# Editing a minibinder against a tyrosine-tRNA ligase domain protein

The target is the Tyrosine--tRNA ligase SYY-like C-terminal domain-containing protein from a Planctomycetota bacterium.

Target sequence: MPADQIEAALAEHRNDPSRRQGQKLLAAELTRLVHGPEALAAAQQASEILFGAEIEHLSDAELEAIFADVPSRTLPKSRLEGQGLWIVEAVCEAGLAKTRSEARRLIGQGGLYLNNRRVEDVELRLGPQHLASQTILVLRTGKKKYALLRFE

Starting minibinder: QRRRLSEKQRELDRLFELFLELYKTDPEFREFFPRVSPELFKGKDFSFLVRDFFSYFYGVPPSFFSPSKFDFQFSKNSDFVKDFFKKLFDELR

Structure prediction before any mutation:
């Protein structure tokens, strides 16, 4: 990281220590020194995704690493074929809602995200085009409650 | 080439100043970089401390940092890391 960016972070920290800008910069730079620039870039991308950045197409391995601590369920690939998997059913299968009524309410209130994009249609049917990787899609309720569905 | 080495040294100096300021002013930060024993200079301990520090402030699970791949990168940079933390250890005594 350029020295002038580090100096700016020092000034910001002295001005407002509660923003934690210095701590984040230091964490990033120590990670670069210890783990290398490629590992830092991957970890920063993981952080952005975990905090809600839209998920562009990634590998299964990348998604598994990012969401390692998140509950996951494996379903047959055939569930995505034909008419596809109803989004309300997917939310229940993932464990993000106990009932279909709860799932419909979450979607209607704008509280459900598929690959970090808001779901607007309660009648959405999931197909292979909704996968974020070769076999995985990502569901989220609210800010940070994630679940993965894997299709094999 | 000499210009690049001078710029690298300036970056390390500013990073050192940032570390000292945070250590001086933030009790939470001190939790992750305890007053050292010589074991912290072995490299693997610093790797885990840095991993946990990044995980805390960026919200990435610690398991994201695969030890086998990152241990290789750590070995490439170990002299700089050891020198950085040795300097900090001496300053904080």
């Amino acid at each position: 990281m350029p020295a002038d960016q580090i100096e700016a972070a020092l000034a910001e920290h002295r001005n407002d220590p509660s923003r934690r800008q210095g701590q984040k910069l230091l964490a990033a730079e120590l990670t670069r020194l210890v783990h290398g620039p490629e590992a830092l870039a991957a970890a920063q991308q993981a952080s952005e995704i975990l905090f809600g950045a839209e998920i562009e197409h990634l590998s299964d391995a990348e998604l598994e690493a990012i969401f390692a601590d998140v509950p996951s369920r494996t379903l047959p690939k055939s569930r995505l074929e034909g008419q596809g998997l109803w989004i309300v059913e997917a939310v229940c299968e993932a464990g993000l809602a106990k009932t279909r009524s709860e799932a419909r309410r979450l979607i209607g209130q704008g509280g459900l995200y598929l690959n970090n994009r808001r779901v607007e249609d309660v009648e959405l049917r999931l197909g292979p085009q909704h996968l974020a990787s070769q076999t995985i899609l990502v569901l989220r309720t609210g800010k940070k409650k994630y679940a993965l569905l894997r299709f094999e | 080439q000499r210009r690049r080495l001078s710029e690298k040294q300036r970056e390390l100096d500013r990073l050192f100043e940032l570390f000292l300021e945070l250590y001086k002013t933030d009790p939470e930060f001190r939790e992750f970089f305890p007053r050292v024993s010589p074991e912290l200079f072995k490299g693997k301990d610093f790797s885990f401390l840095v991993r946990d520090f990044f995980s805390y402030f960026y919200g990435v699970p610690p398991s994201f940092f695969s030890p086998s791949k990152f241990d290789f990168q750590f070995s490439k940079n170990s002299d700089f890391v050891k020198d950085f933390f040795k300097k900090l250890f001496d300053e904080l005594r």

All structures and effects on binding described here are computed predictions, not measurements.

## Helix 4 and the stretch beyond it

The first design makes the edit S47V in binder helix 4, where the serine only grazes target V34 and H35. It scores level with the starting design, which remains the incumbent. The valine does settle against target V34, but this small hydrophobic addition seems to count for little.

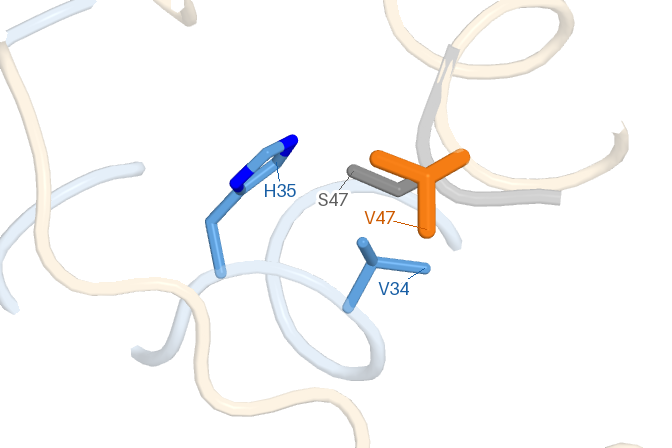
S47V beside target V34 and H35, with the old side chain in gray, the new one in orange and target residues in blue. Throughout, dashed lines are the polar contacts of just the one model drawn; the text follows the consensus of the predictions, so the two can differ.

F64M edits the loop after helix 4, where the phenylalanine rests on target A42, A43, A46, A65 and I66. Predicted binding is essentially unchanged, and F64 stays. Methionine reaches the same residues except A43, suggesting that a flexible hydrophobic chain can cover this alanine-rich patch about as well as a ring.

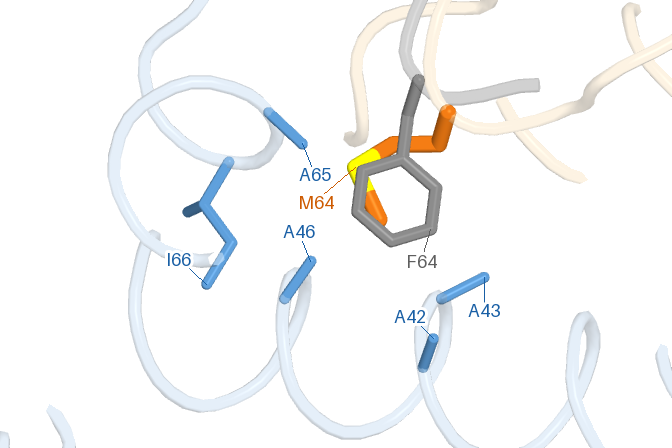
F64M with target A42, A43, A46, A65 and I66.

In binder helix 5, F70K replaces a ring that leans on target H35. The design ties with the incumbent and is not kept. The lysine finds no lasting partner on the target, so the ring's contact with H35 appears dispensable.

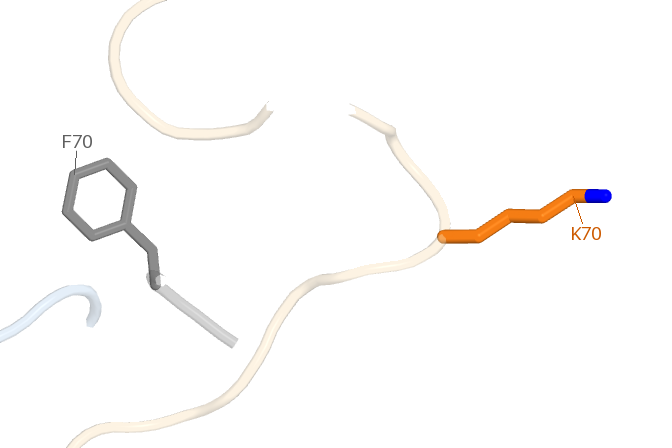
F70K, with the old binder overlaid on the new pose and no target residue near enough to draw.

V60A shortens a loop residue just past helix 4 that sits against target A46 and S47. This edit is predicted to impair binding severely. Alanine only brushes target A43, S47 and L50, and new contacts nearby, such as binder P61 on target L50, do not make up the difference. The valine's branched side chain probably fills a space that a lone methyl group cannot.

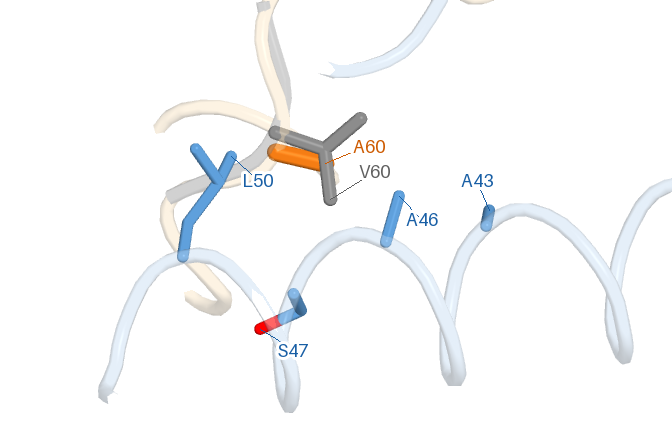
V60A with target A43, A46, S47 and L50.

Further along that loop, F65S replaces a phenylalanine lying across target T31, H35 and A43. The design scores below the incumbent. Serine makes no sustained contact with the target, and is likely too small and polar to cover the same surface.

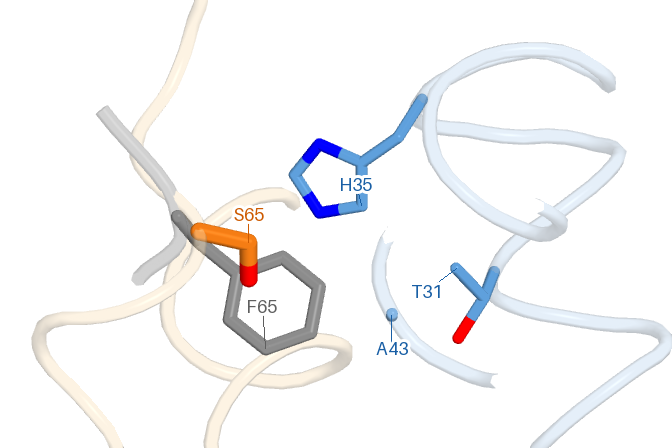
F65S with target T31, H35 and A43.

F65Q puts a longer polar residue in place of that same ring on target T31, H35 and A43. It too is predicted to impair binding, so F65 stays. Glutamine just skims target A43. Taken with the serine result, this suggests that the site wants a broad nonpolar face, and that length alone is no substitute.

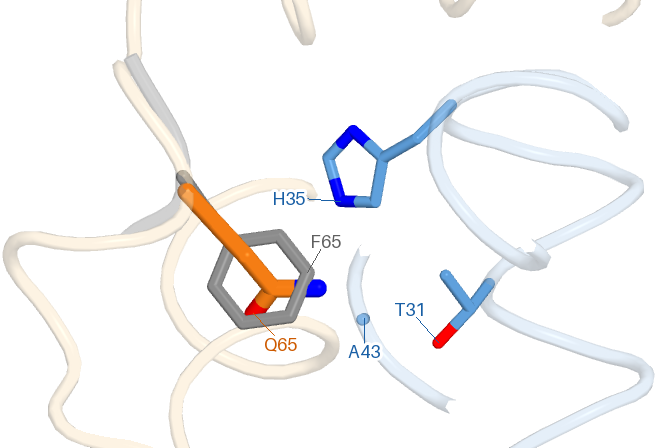
F65Q with target T31, H35 and A43.

Back in helix 4, Y58Q changes a tyrosine that lies against target K24, A27 and S47. It also hydrogen-bonds to the backbone of target K24 and, through its own backbone, to target S47. The design scores far below the incumbent. No reliable bound pose emerges, so the glutamine's contacts cannot be read. Tyrosine combines a rigid packing surface with a hydroxyl at its tip, and glutamine plausibly cannot supply both that shape and that reach.

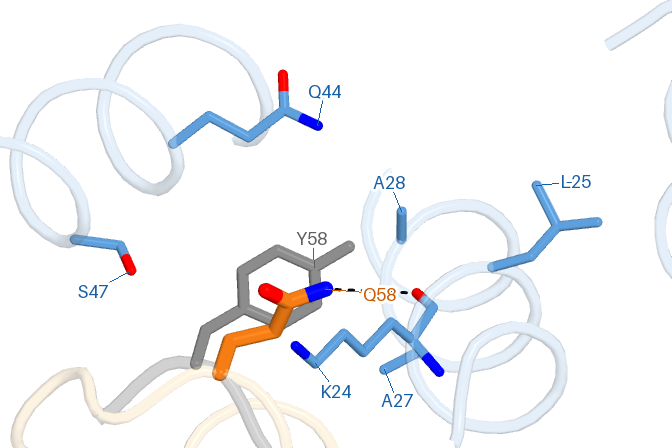
Y58Q with target K24, L25, A27, A28, Q44 and S47.

## Helices 1 and 4 around target L10 and Q23

E17D trims an acidic residue in binder helix 1 that has only a glancing contact with target L10. Predicted binding holds steady, and the edit is dropped. Aspartate meets L10 just as lightly, as expected for a position at the margin where the charge is preserved.

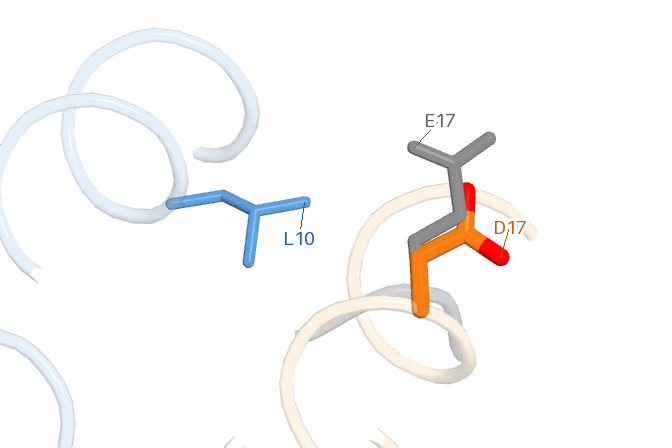
E17D with target L10.

In helix 4, F57S takes away a ring that rests on target R20 and Q23. The result is on a par with the incumbent, which keeps F57. Serine loses R20 but stays against target Q23 and hydrogen-bonds to it, while binder D26 gives up its own bond to Q23. This polar part of the target seems able to accept either a ring or a small hydroxyl side chain.

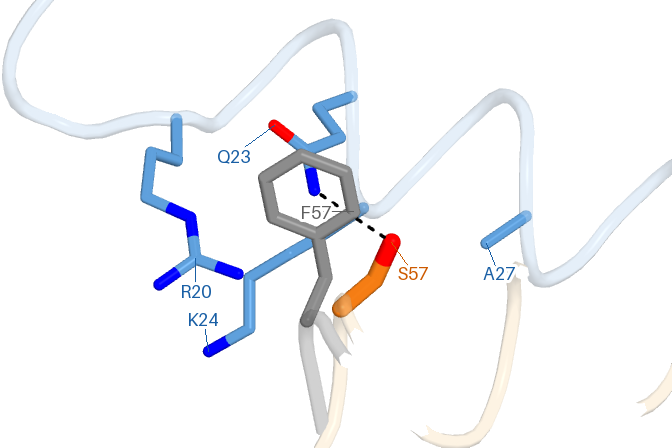
F57S with target R20, Q23, K24 and A27.

L22I swaps isomers in helix 1, where the leucine nestles against target H13, G22, Q23 and L26. The design scores about the same and is not carried forward. Isoleucine meets the same target residues, so a branched hydrophobe of equal size appears to do the same job.

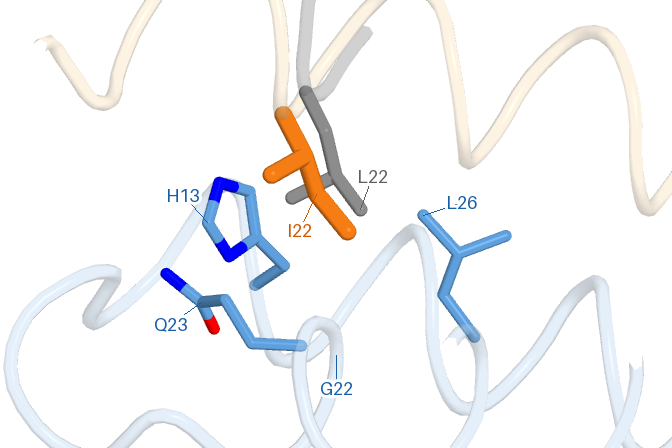
L22I with target H13, G22, Q23 and L26.

## Along the target helix from G22 to H35

F74Q edits binder helix 5, where the phenylalanine sits against target V34 and the backbones of the two residues share a hydrogen bond. The edit is predicted to improve binding, and this design becomes the incumbent. Glutamine has no persistent contact with the target. Elsewhere, binder F70 gains contact with target V34, binder Q73 leaves target H35, and binder K8 comes near the like-charged target R32. These contacts do not readily explain the gain, though removing the ring may let helix 5 settle more comfortably.

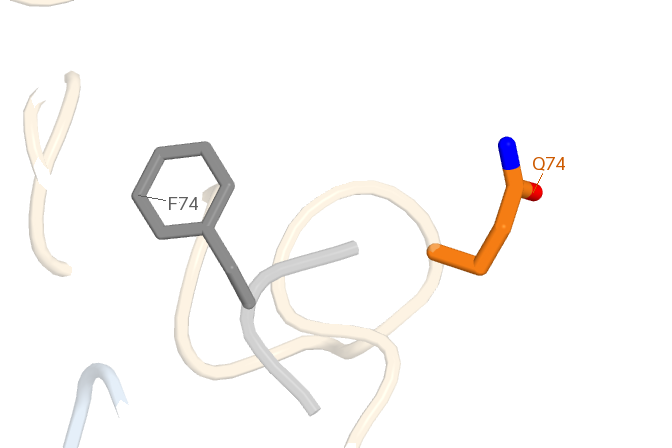
F74Q, shown with the old binder superimposed on the new pose and no target residue within drawing range.

On the F74Q background, V50Y enlarges a helix 4 residue tucked against target L30, T31 and V34. It scores far below the incumbent. Of those partners, tyrosine keeps only V34, while binder F46 loses target V34 and binder F54 loses target A28. The likely cause is crowding: a space that suits valine has little room for a phenol ring, and the neighboring side chains shift.

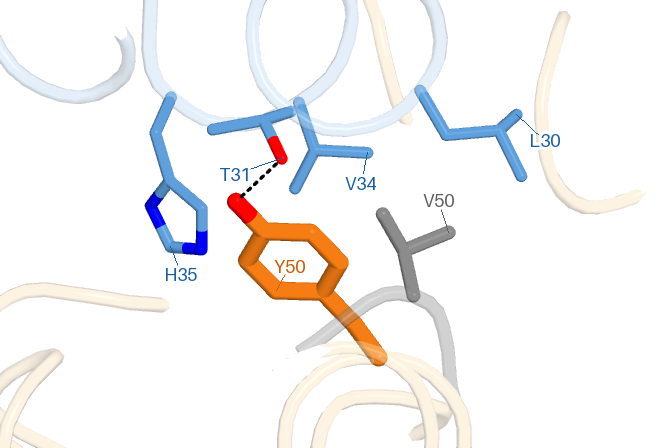
V50Y with target L30, T31, V34 and H35.

L22M revisits the helix 1 leucine on target H13, G22, Q23 and L26. The prediction is for impaired binding, so the leucine stays. Methionine touches the same residues, which leaves the loss without an obvious explanation at the site itself. Its unbranched, flexible chain may fit less snugly than leucine or isoleucine. Binder E17 also moves near the like-charged target E7, although the pairing of binder K8 with target R32 disappears.

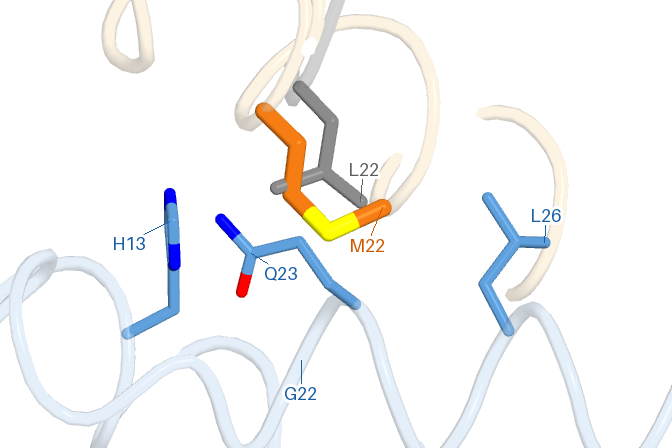
L22M with target H13, G22, Q23 and L26.

F72E puts a charge into helix 5, replacing a phenylalanine that contacts target L33 and V34 in the incumbent. The design scores above the incumbent and takes its place, so later edits build on F74Q + F72E. Glutamate has no regular partner on the target. Binder F84 gains contact with target L30, binder F57 with target K24 and binder L18 with target I6, and binder K8 is no longer close to target R32. The benefit is probably indirect, with a solvent-friendly residue on helix 5 allowing other parts of the binder to seat better.

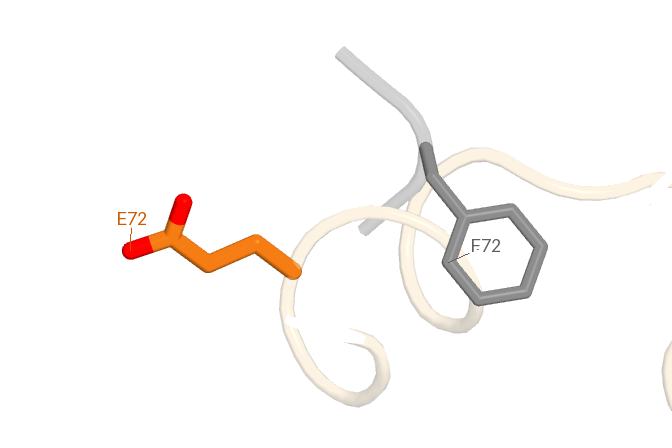
F72E, with the old binder laid over the new pose and no target residue close enough to show.

Also in helix 5, S75R changes a serine that has no consistent contact with the target. The edit is predicted to impair binding and is discarded. Arginine does not engage the target either, yet helix 1 shifts, with binder R10 and R14 losing target A3 and binder L18 losing target I6. Local contacts give no reason for this, but the result shows that a position away from the target is not automatically free to change.

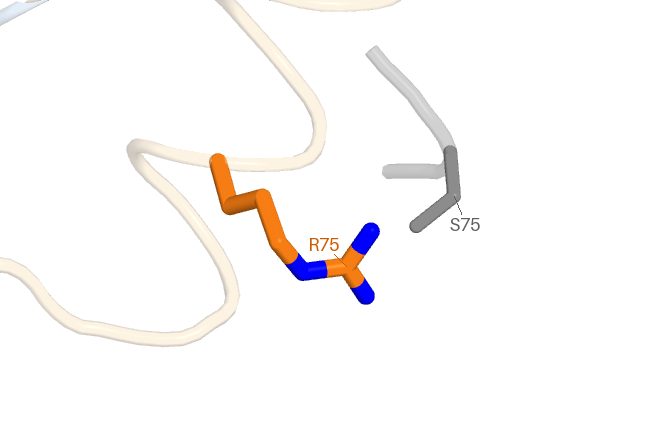
S75R, with the old binder overlaid on the new pose and no target residue near enough to appear.

F53I edits helix 4, where the ring spans target Q23, L26 and A27. This design scores below the incumbent. Isoleucine retains only A27, and binder F57 loses target K24. The residue is still hydrophobic, but it seems to lack the reach of the ring.

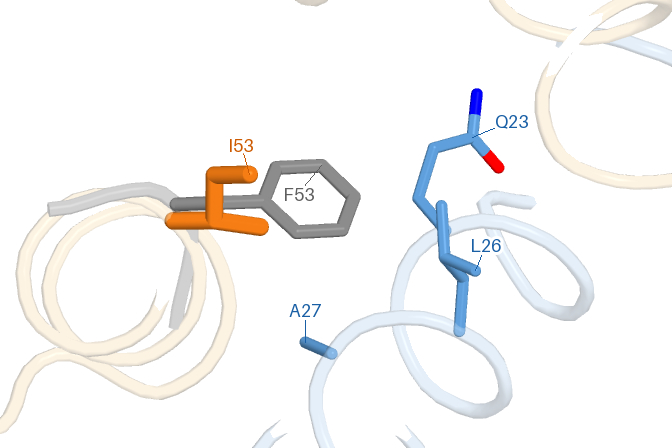
F53I with target Q23, L26 and A27.

F53M tries a longer, more flexible chain in place of the ring on target Q23, L26 and A27. Again the edit is predicted to impair binding, and F53 is retained. Methionine lies against target A27 and L30, while binder F84 and F85 lose target L33. Both replacements give up Q23 and L26, which suggests that the broad, flat shape of phenylalanine matters here beyond its hydrophobicity.

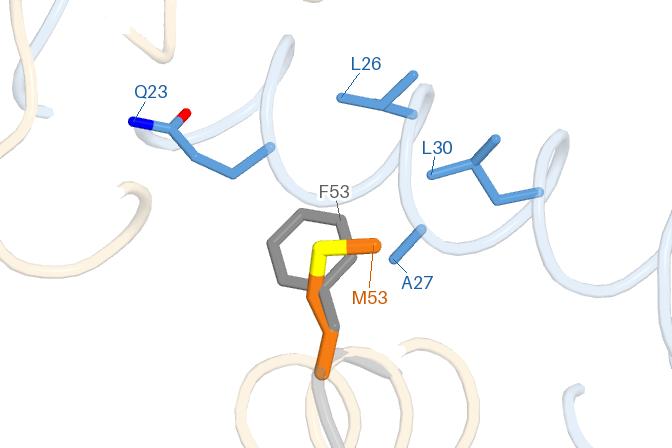
F53M with target Q23, L26, A27 and L30.

F29Y adds a hydroxyl to a ring in binder helix 2 that rests on target L26. The design falls far below the incumbent and is not kept. Tyrosine holds on to L26 and also reaches target Q23, but binder R10 and E11 lose target A3, and binder F46 loses target V34. One plausible reading is that the hydroxyl is hard to accommodate in this nonpolar setting and disturbs the binder's seating well beyond the edit.

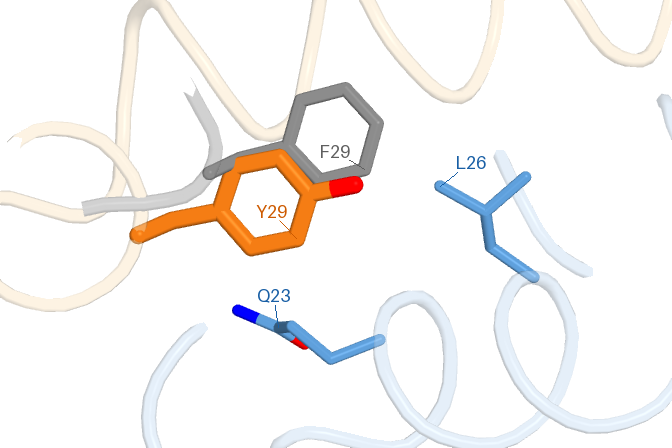
F29Y with target Q23 and L26.

## What this target wants

The best design carries F72E + F74Q. It scores far above the starting design, and its interface is predicted with confidence.

Final minibinder: QRRRLSEKQRELDRLFELFLELYKTDPEFREFFPRVSPELFKGKDFSFLVRDFFSYFYGVPPSFFSPSKFDEQQSKNSDFVKDFFKKLFDELR

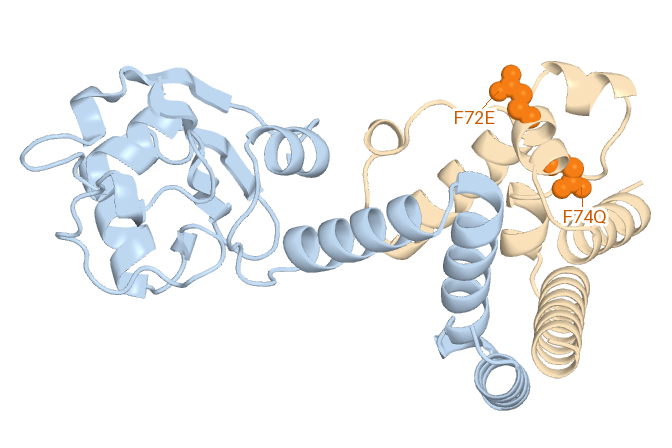
The whole final complex, with the target in pale blue, the binder in pale orange and the side chains that differ from the start as orange spheres.

The predictions favor a closely fitted hydrophobic face along the target helix from G22 to H35, extending onto target A43, A46 and S47. On the binder, that means a compact residue such as valine at 50, phenylalanine at 53, and a tyrosine at 58 that both packs and hydrogen-bonds. In the following loop, they favor the bulk of valine at 60 and a broad nonpolar ring at 65. Near target L26, they favor phenylalanine at binder position 29 and branched leucine or isoleucine at 22.

Other modelled contacts were never edited, so their importance is untested. These include binder F54 on target A27, A28, T31, L40 and A43, and the salt bridges from binder R14, E21 and E28 to target E7, R14 and R20, respectively.

Binder positions 17, 47, 57, 64 and 70 tolerate the replacements tried. At 72 and 74, the predictions prefer glutamate and glutamine to phenylalanine, even though both rings touched the target. They disfavor tyrosine at 29 or 50, a smaller side chain at 60, glutamine at 58, polar replacements at 65, aliphatic ones at 53, methionine at 22 and arginine at 75.